The target is a Tim44-like domain-containing protein from Lactococcus.

Target sequence: MLVGLGLYFVRNKVKLPFKKRDYHQEKTINDPALAQEIEEIFLNVQEAWDKQDLQSLSPFYGDQLYEKHQKVLEKMRNKGQINHTRSAILDGITRYKEIKDNQFEVDLYFVAIDYLVSIDSGQIISGNNQYRREFKQRWNFSGQKGALRVEKMREFKI

Starting minibinder sequence: MSKEDKALKEIYEAYKEELAEIKEAFKEALAEGDAFKMRKLIQFAKVATEFLSELVEKHPKSIMNPKLKELLEATKKLYAEFKKLYAEAMAQ

Here is the predicted structure of the unmutated complex.
């Protein structure tokens, strides 16, 4: 039942994606096509995790990241657990930094409902399925525009 | 009012206000040519549609259900309108 729906409303009201955030001291992306590709990959990643369909990400993941995340998914399946990421909204792409030829990093600020459930009981093991939480992640991309791959993801506490 | 109905009413009123805010924010983004902000607001309208649809489906007997359905339909129209305006803006 939706007993926690009021909690969702109270806790998430101030985190709407159109509200201003203070990114002004970080280098942004000035290339609209690059930003759009990053956004599309980001949304595909969230959907794939929600649906436990990481195979769909093989064109967008570097080989090591793909293997790492498949092992994480396998471990969760063995424990009877599903990770859901829903209602994700990318709020900002900042801190663009070239690492070397055809490799760069960005910081992604986003909101999402993110939680882990038990398949057997339907109980939430961690997170919350009723409110959005803020995230900051650093993604490392390789390749050229139109063929980007995510090589690494790092989460920061905020 | 039941506790369920009271919670849904609070959600209804909050979302109605938020949708009005994103409508105004989209007008600003369109006038500024801010493609990223327009796409962010389109994504918000999409996820708001999904959320309201779930509430309508899971609360068929609530006294708030007709109002949630009405808000859901308004949100669908907004989502379609945002996509249309974005596509037109990008074609120029």
């Amino acid at each position: 039942m939706l007993v926690g729906l009021g909690l969702y409303f109270v806790r998430n009201k101030v985190k709407l994606p159109f509200k201003k955030r203070d990114y002004h001291q970080e280098k942004t992306i000035n290339d609209p096509a690059l930003a759009q590709e990053i956004e599309e990959i980001f949304l595909n990643v969230q959907e794939a995790w929600d649906k436990q369909d990481l195979q769909s990400l093989s064109p967008f993941y570097g080989d090591q990241l793909y293997e790492k995340h498949q092992k994480v998914l396998e471990k969760m399946r063995n424990k009877g657990q599903i990770n859901h990421t829903r209602s994700a909204i990318l709020d900002g792409i900042t801190r663009y930094k070239e690492i070397k030829d055809n490799q760069f990093e960005v910081d992604l600020y986003f909101v999402a409902i993110d939680y882990l459930v038990s398949i057997d009981s339907g109980q939430i093991i961690s997170g919350n399925n009723q409110y959005r939480r803020e995230f900051k992640q650093r993604w490392n991309f390789s390749g050229q525009k139109g063929a980007l791959r995510v090589e690494k993801m790092r989460e920061f506490k905020i | 009012m039941s506790k369920e109905d009271k919670a849904l009413k609070e959600i209804y009123e909050a979302y109605k206000e938020e949708l009005a805010e994103i409508k105004e924010a989209f007008k600003e983004a369109l006038a500024e040519g801010d493609a990223f902000k327009m796409r962010k607001l389109i994504q918000f309208a999409k996820v708001a549609t999904e959320f309201l649809s779930e509430l309508v489906e899971k609360h068929p007997k609530s006294i708030m259900n007709p109002k949630l359905k009405e808000l859901l339909e308004a949100t669908k129209k907004l989502y379609a309108e945002f996509k249309k305006l974005y596509a037109e803006a990008m074609a120029q």

All structures and binding outcomes described here are computed predictions, and none has been measured in an experiment.

The first step makes the replacement Val47Met in the binder's second helix, and computed binding goes down sharply. Val47 rests against the target's Ser87, whereas the methionine variant cannot be placed on the target with any confidence. A compact, branched side chain seems to suit this spot, and a longer one may not have room. The starting design remains the current lead.

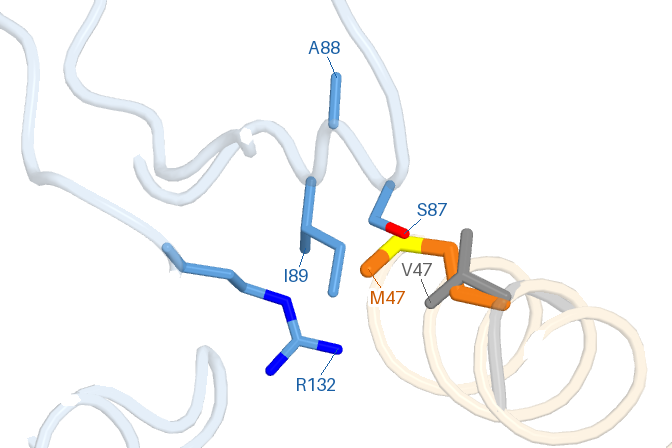
Val47Met, with the variant laid onto the earlier design's pose near target Ser87, Ala88, Ile89 and Arg132; the old side chain is gray, the new one orange and the target's residues blue. Each close-up shows one of several predicted models, with close polar atoms joined by dashes; the discussion ignores those that don't recur across predictions.

With Glu18Trp, in the first helix, the binder is predicted to bind much more weakly. Glu18 lies against Leu16 in a target loop, and with tryptophan there is no longer a reliable model of the complex. A large aromatic ring might look like a good partner for leucine, but its bulk, the loss of the negative charge, or both appear to outweigh any gain. Glu18 stays.

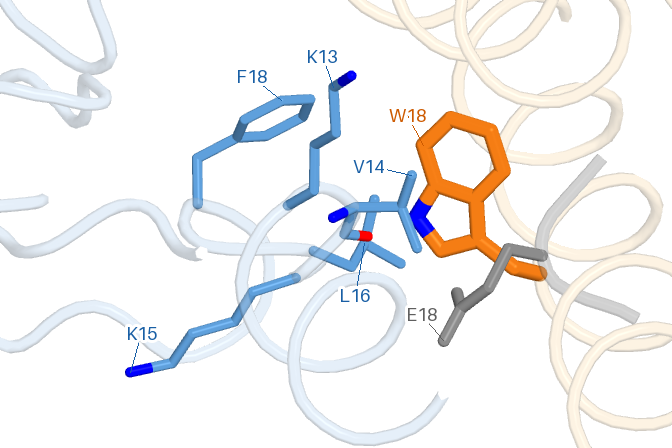
Glu18Trp beside the target stretch Lys13 to Leu16, and Phe18.

Phe36Asp, in the second helix, makes the modelled interaction far weaker. The phenylalanine ring lies across a target strand, covering Leu90, Asp91, Gly92 and Ile93. Because glycine has no side chain, it can let a flat ring come close to the backbone. Aspartate gives up that broad surface and would bring a negative charge near the target's Asp91. The variant finds no dependable position on the target and is dropped.

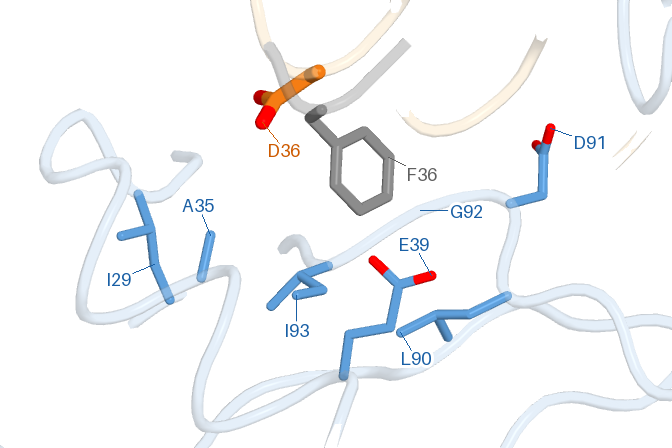
Phe36Asp with target Glu39 and the strand from Leu90 to Ile93.

At the same position, Phe36Thr is predicted to bind much worse than the current lead. The ring's contact with the target strand again gives way to an uncertain placement. Threonine is uncharged, so repulsion cannot account for both results at position 36. The simpler inference is that neither small, polar side chain can stand in for the large nonpolar face of phenylalanine, which is kept.

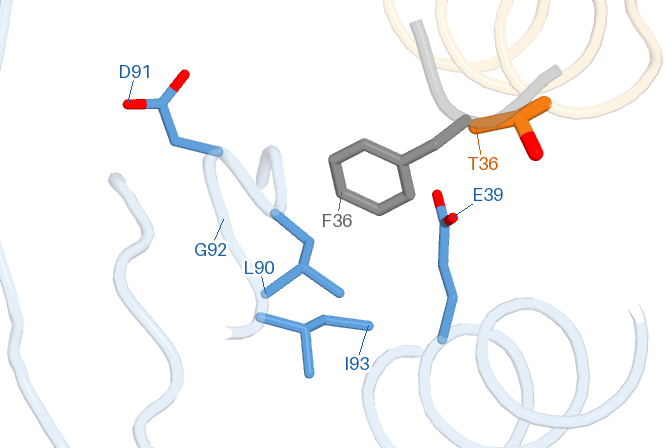
Phe36Thr with target Glu39, Leu90, Asp91, Gly92 and Ile93.

The next step, Phe51Asn in the second helix, leaves computed binding about the same. Phe51 has no consistent target partner in the current lead, and asparagine only grazes the target's Ser87. Elsewhere, binder Phe36 gains contact with target Glu39, while binder Lys40 stops packing against target Pro17 and Ile89, and binder Phe44 also leaves Pro17. These changes bring no clear advantage, and the replacement is not carried forward.

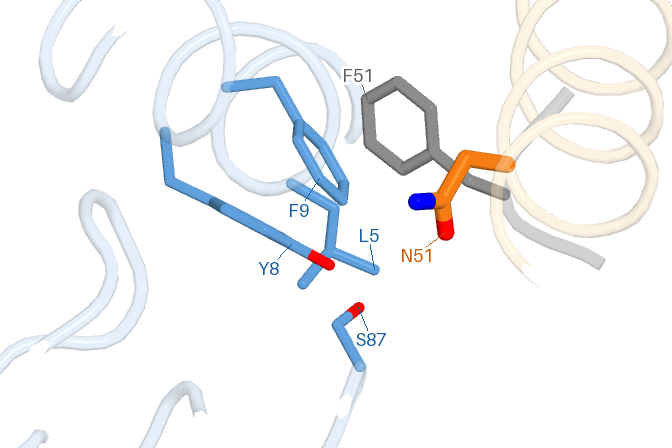
Phe51Asn with target Leu5, Tyr8, Phe9 and Ser87.

Computed binding falls steeply with Lys40Leu, also in the second helix. This lysine does several jobs: it forms a salt bridge with the target's Asp91, donates a hydrogen bond to the backbone of Pro17, and lies against Pro17 and Ile89. Leucine can imitate the hydrocarbon part of lysine but not its charged tip. Losing those polar links between a target loop and strand probably explains why no convincing complex emerges, and Lys40 is retained.

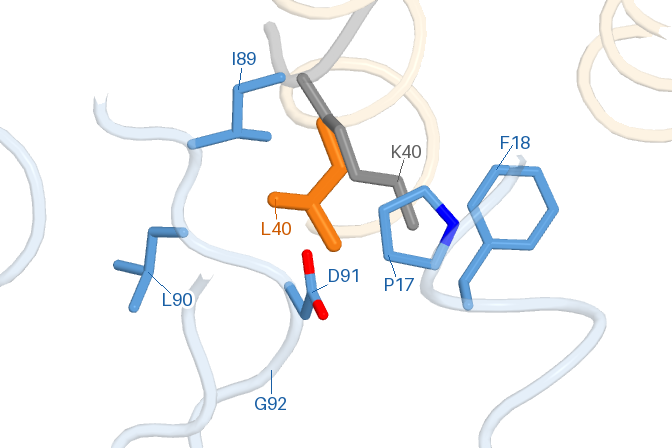
Lys40Leu among target Pro17, Phe18, Ile89 and Asp91.

Glu18Leu, in the first helix, is predicted to bind far more weakly. The glutamate's contact with target Leu16 does not turn into a leucine pairing, as the binder's whole placement becomes doubtful. Leucine is much smaller than tryptophan, so bulk alone is a poor explanation for the two results here. Both replacements remove the carboxylate, which suggests that charge or polarity matters even beside a nonpolar target residue. The current lead is unchanged.

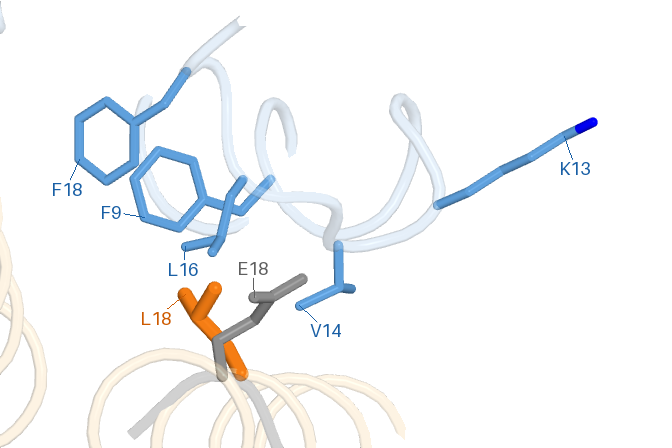
Glu18Leu near target Phe9, Lys13, Val14, Leu16 and Phe18.

With Glu10Pro, in the first helix, the binder is predicted to bind better. Glu10 only brushes the target's Phe9, and proline makes no lasting contact at all, but the binder shifts on the target. Binder Ala14 now meets target Val14, and binder Lys40 and Phe44 both reach target Phe18, although Lys40 no longer packs against Pro17.

The benefit therefore seems indirect. Proline restricts the backbone and lacks the amide hydrogen used in helical hydrogen bonds, so it may alter the first helix enough to change how the binder sits. The Glu10Pro variant becomes the current lead.

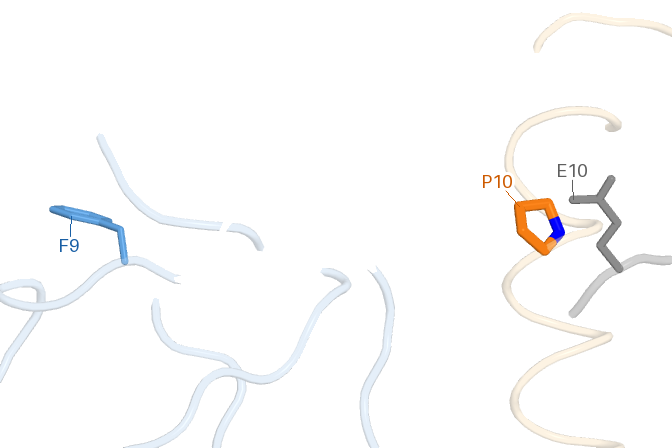
Glu10Pro and the target's Phe9.

Ala14Met, one turn further along that helix, makes the modelled interaction much stronger. Alanine touches only the target's Val14, while methionine keeps that contact and extends to Tyr131 in another loop. Its flexible, sulfur-containing side chain is well suited to lying against an aromatic ring, and this added reach plausibly outweighs the loss of contact between binder Phe44 and target Leu16. The current lead now carries Glu10Pro+Ala14Met.

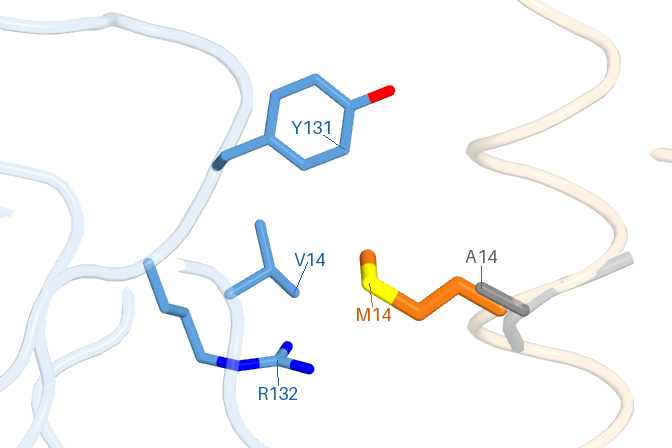
Ala14Met with target Val14, Tyr131 and Arg132.

The following step is Ile11Thr, in the first helix, and computed binding goes down. Ile11, which lies against target Leu5 in the starting design, sits against target Gln130 and Tyr131 in the current lead. Threonine makes only glancing contact with that pair. It shares isoleucine's branching near the backbone but is shorter and more polar, so it probably fills the space less well. Ile11 is kept.

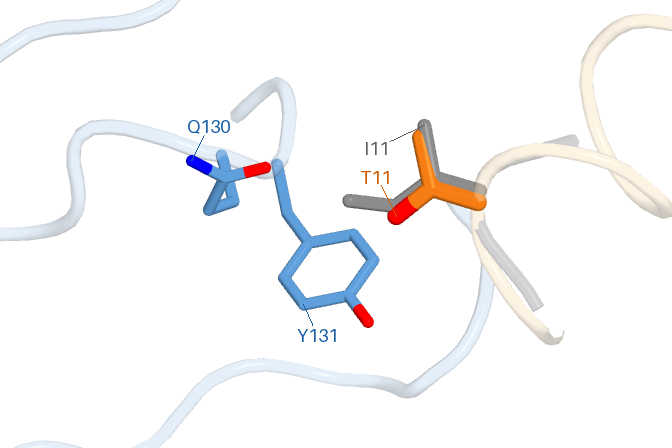
Ile11Thr beside target Gln130 and Tyr131.

Tyr15Trp, in the same helix, is predicted to bind much worse. Tyr15 forms a hydrogen bond with the target's Arg132, whereas the tryptophan variant has no well-defined binding position. Although both residues are aromatic, tryptophan is wider and lacks the hydroxyl group that can accept a hydrogen bond from arginine. Either difference could be responsible, and the replacement is set aside.

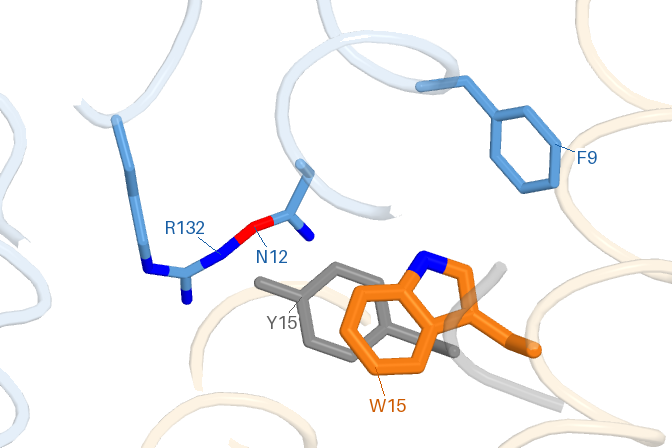
Tyr15Trp with target Phe9, Asn12 and Arg132.

The modelled interaction gets far weaker with Ile22Trp, further along the first helix. Ile22 rests against the target's Phe18, a ring also contacted by binder Glu21, Lys40, Leu41 and Phe44. With so many neighbours around it, there may be no space for tryptophan's double ring. The complex can no longer be modelled reliably, and the current lead stays as it is.

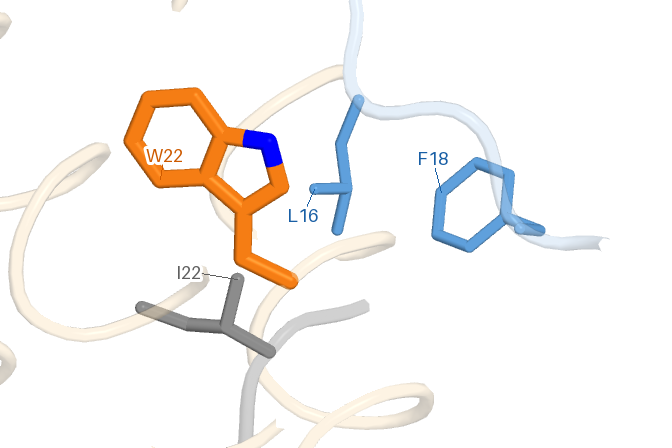
Ile22Trp near target Leu16 and Phe18.

Phe44Val, in the second helix, lowers computed binding by a wide margin. Phenylalanine spans the target's Pro17, Phe18 and Ile89, touching both loop and strand. Valine keeps only Ile89, and the binder adopts a different pose. Being nonpolar is apparently not enough here, since the side chain also seems to need the reach to meet the loop. Phe44 remains.

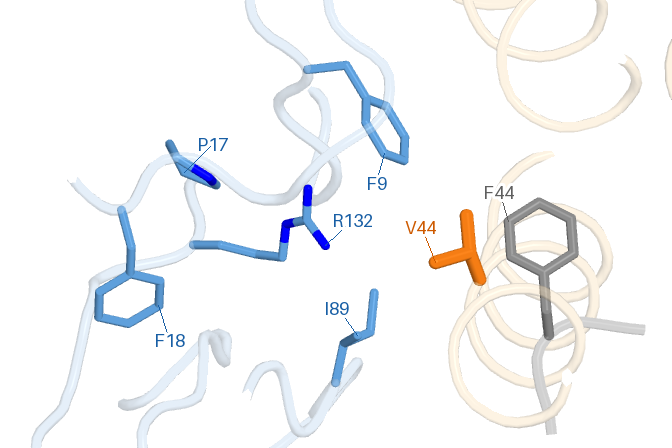
Phe44Val with target Phe9, Pro17, Phe18, Ile89 and Arg132.

With Ile11Leu, in the first helix, the binder is predicted to bind much more weakly. Isoleucine's contacts with target Gln130 and Tyr131 disappear, and leucine finds no stable partner in their place. The two residues have the same atoms and differ in where the side chain branches. Threonine, which branches at the same carbon as isoleucine, costs less, so shape may matter more here than hydrophobicity alone. The replacement is discarded.

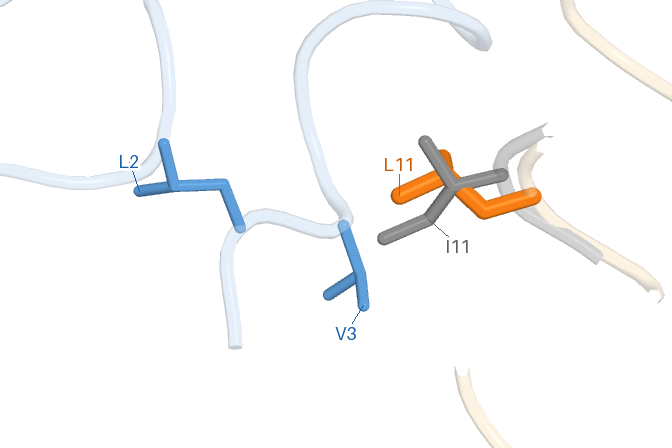
Ile11Leu, with the old binder laid onto the new pose near target Leu2 and Val3.

Val47Ser, in the second helix, makes the modelled interaction much weaker. In the current lead, Val47 sits against both Ser87 and Ile89 of the target, and with serine the binder's position becomes uncertain. Serine could in principle form a hydrogen bond with Ser87, but it lacks the methyl groups that suit Ile89. Together with the earlier methionine result, this points to a need for a compact nonpolar residue, and valine stays.

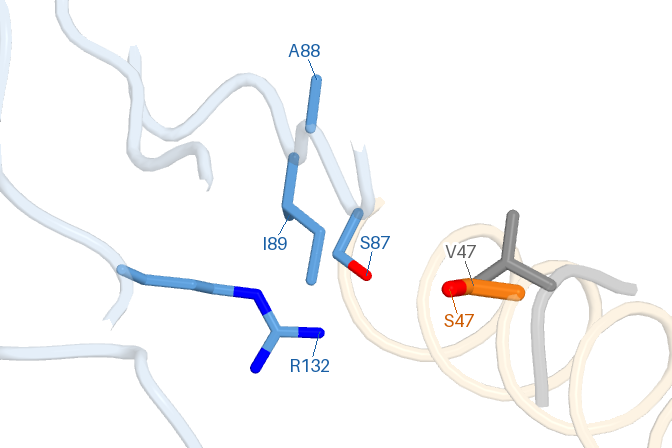
Val47Ser with target Ser87, Ala88, Ile89 and Arg132.

Ile22Ala, in the first helix, is predicted to bind more tightly. Alanine still touches the target's Phe18, as isoleucine does, while binder Lys40 loses its contact with that ring. No contact is gained, so the contacts alone do not explain the improvement. One possibility, consistent with the tryptophan result, is that a smaller side chain lets Phe18 settle more comfortably between the helices. The current lead becomes Glu10Pro+Ala14Met+Ile22Ala.

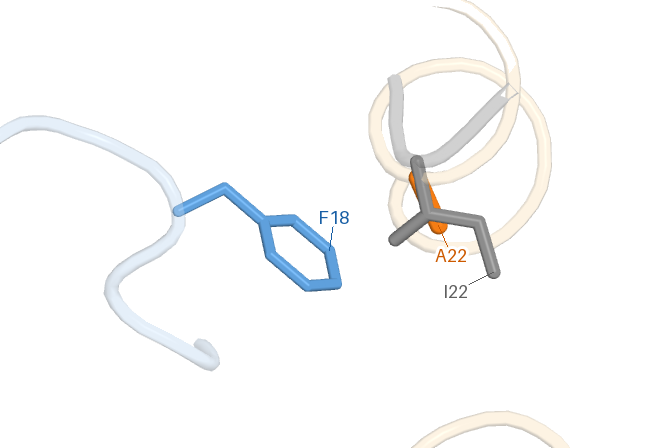
Ile22Ala beside the target's Phe18.

At the same position, Ala22Phe sends computed binding sharply down. Alanine's contact with target Phe18 is not replaced by aromatic stacking in any trustworthy model of the complex. Alanine fares better than isoleucine here, and both aromatic residues fare far worse, which suggests that the binder must leave room for the target's ring. Ala22 is retained.

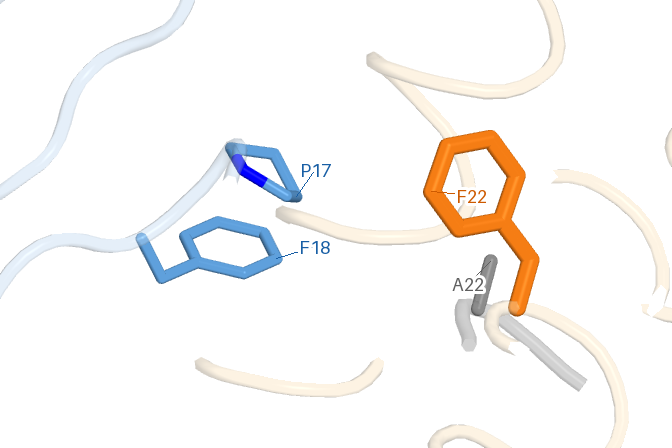
Ala22Phe with target Pro17 and Phe18.

The best design in the series is Glu10Pro+Ala14Met+Ile22Ala. It is predicted to bind far better than the starting design, and its interface is modelled with confidence.

Final sequence: MSKEDKALKPIYEMYKEELAEAKEAFKEALAEGDAFKMRKLIQFAKVATEFLSELVEKHPKSIMNPKLKELLEATKKLYAEFKKLYAEAMAQ

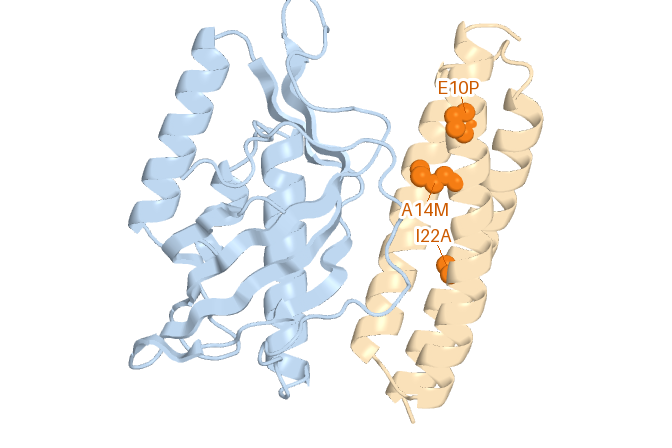
The whole final complex, with the target pale blue, the binder pale orange and the side chains from Glu10Pro+Ala14Met+Ile22Ala as orange spheres.

Against this target, the predictions favor a binder whose second helix covers the target stretch from Ser87 to Ile93. That helix is best served by a broad ring at position 36, a lysine at 40 to link target Asp91 with the Pro17 backbone, a phenylalanine at 44 to span target Phe18 and Ile89, and a compact valine at 47. In the final model, binder Arg39 and Glu54 add salt bridges to target Glu39 and Arg86, and binder Gln43 forms a hydrogen bond with the backbone of target Ala88, though no step tests these residues. Binder Phe51 ends up against target Ile113 and Gln130, so its early tolerance of asparagine may no longer hold.

On the first helix, the predictions favor isoleucine at 11 and methionine at 14 against target Tyr131, tyrosine at 15 for its hydrogen bond to target Arg132, and glutamate at 18, which forms a salt bridge with that arginine in the final model. Position 22 does best with a small side chain beside target Phe18, and proline at 10 appears to help through the binder's placement. The changes to avoid are large rings at 22, smaller residues in place of the rings at 36 and 44, nonpolar residues in place of the charges at 18 and 40, and a longer or polar side chain at 47. Even close relatives, such as leucine at 11 or tryptophan at 15, are predicted to weaken binding greatly.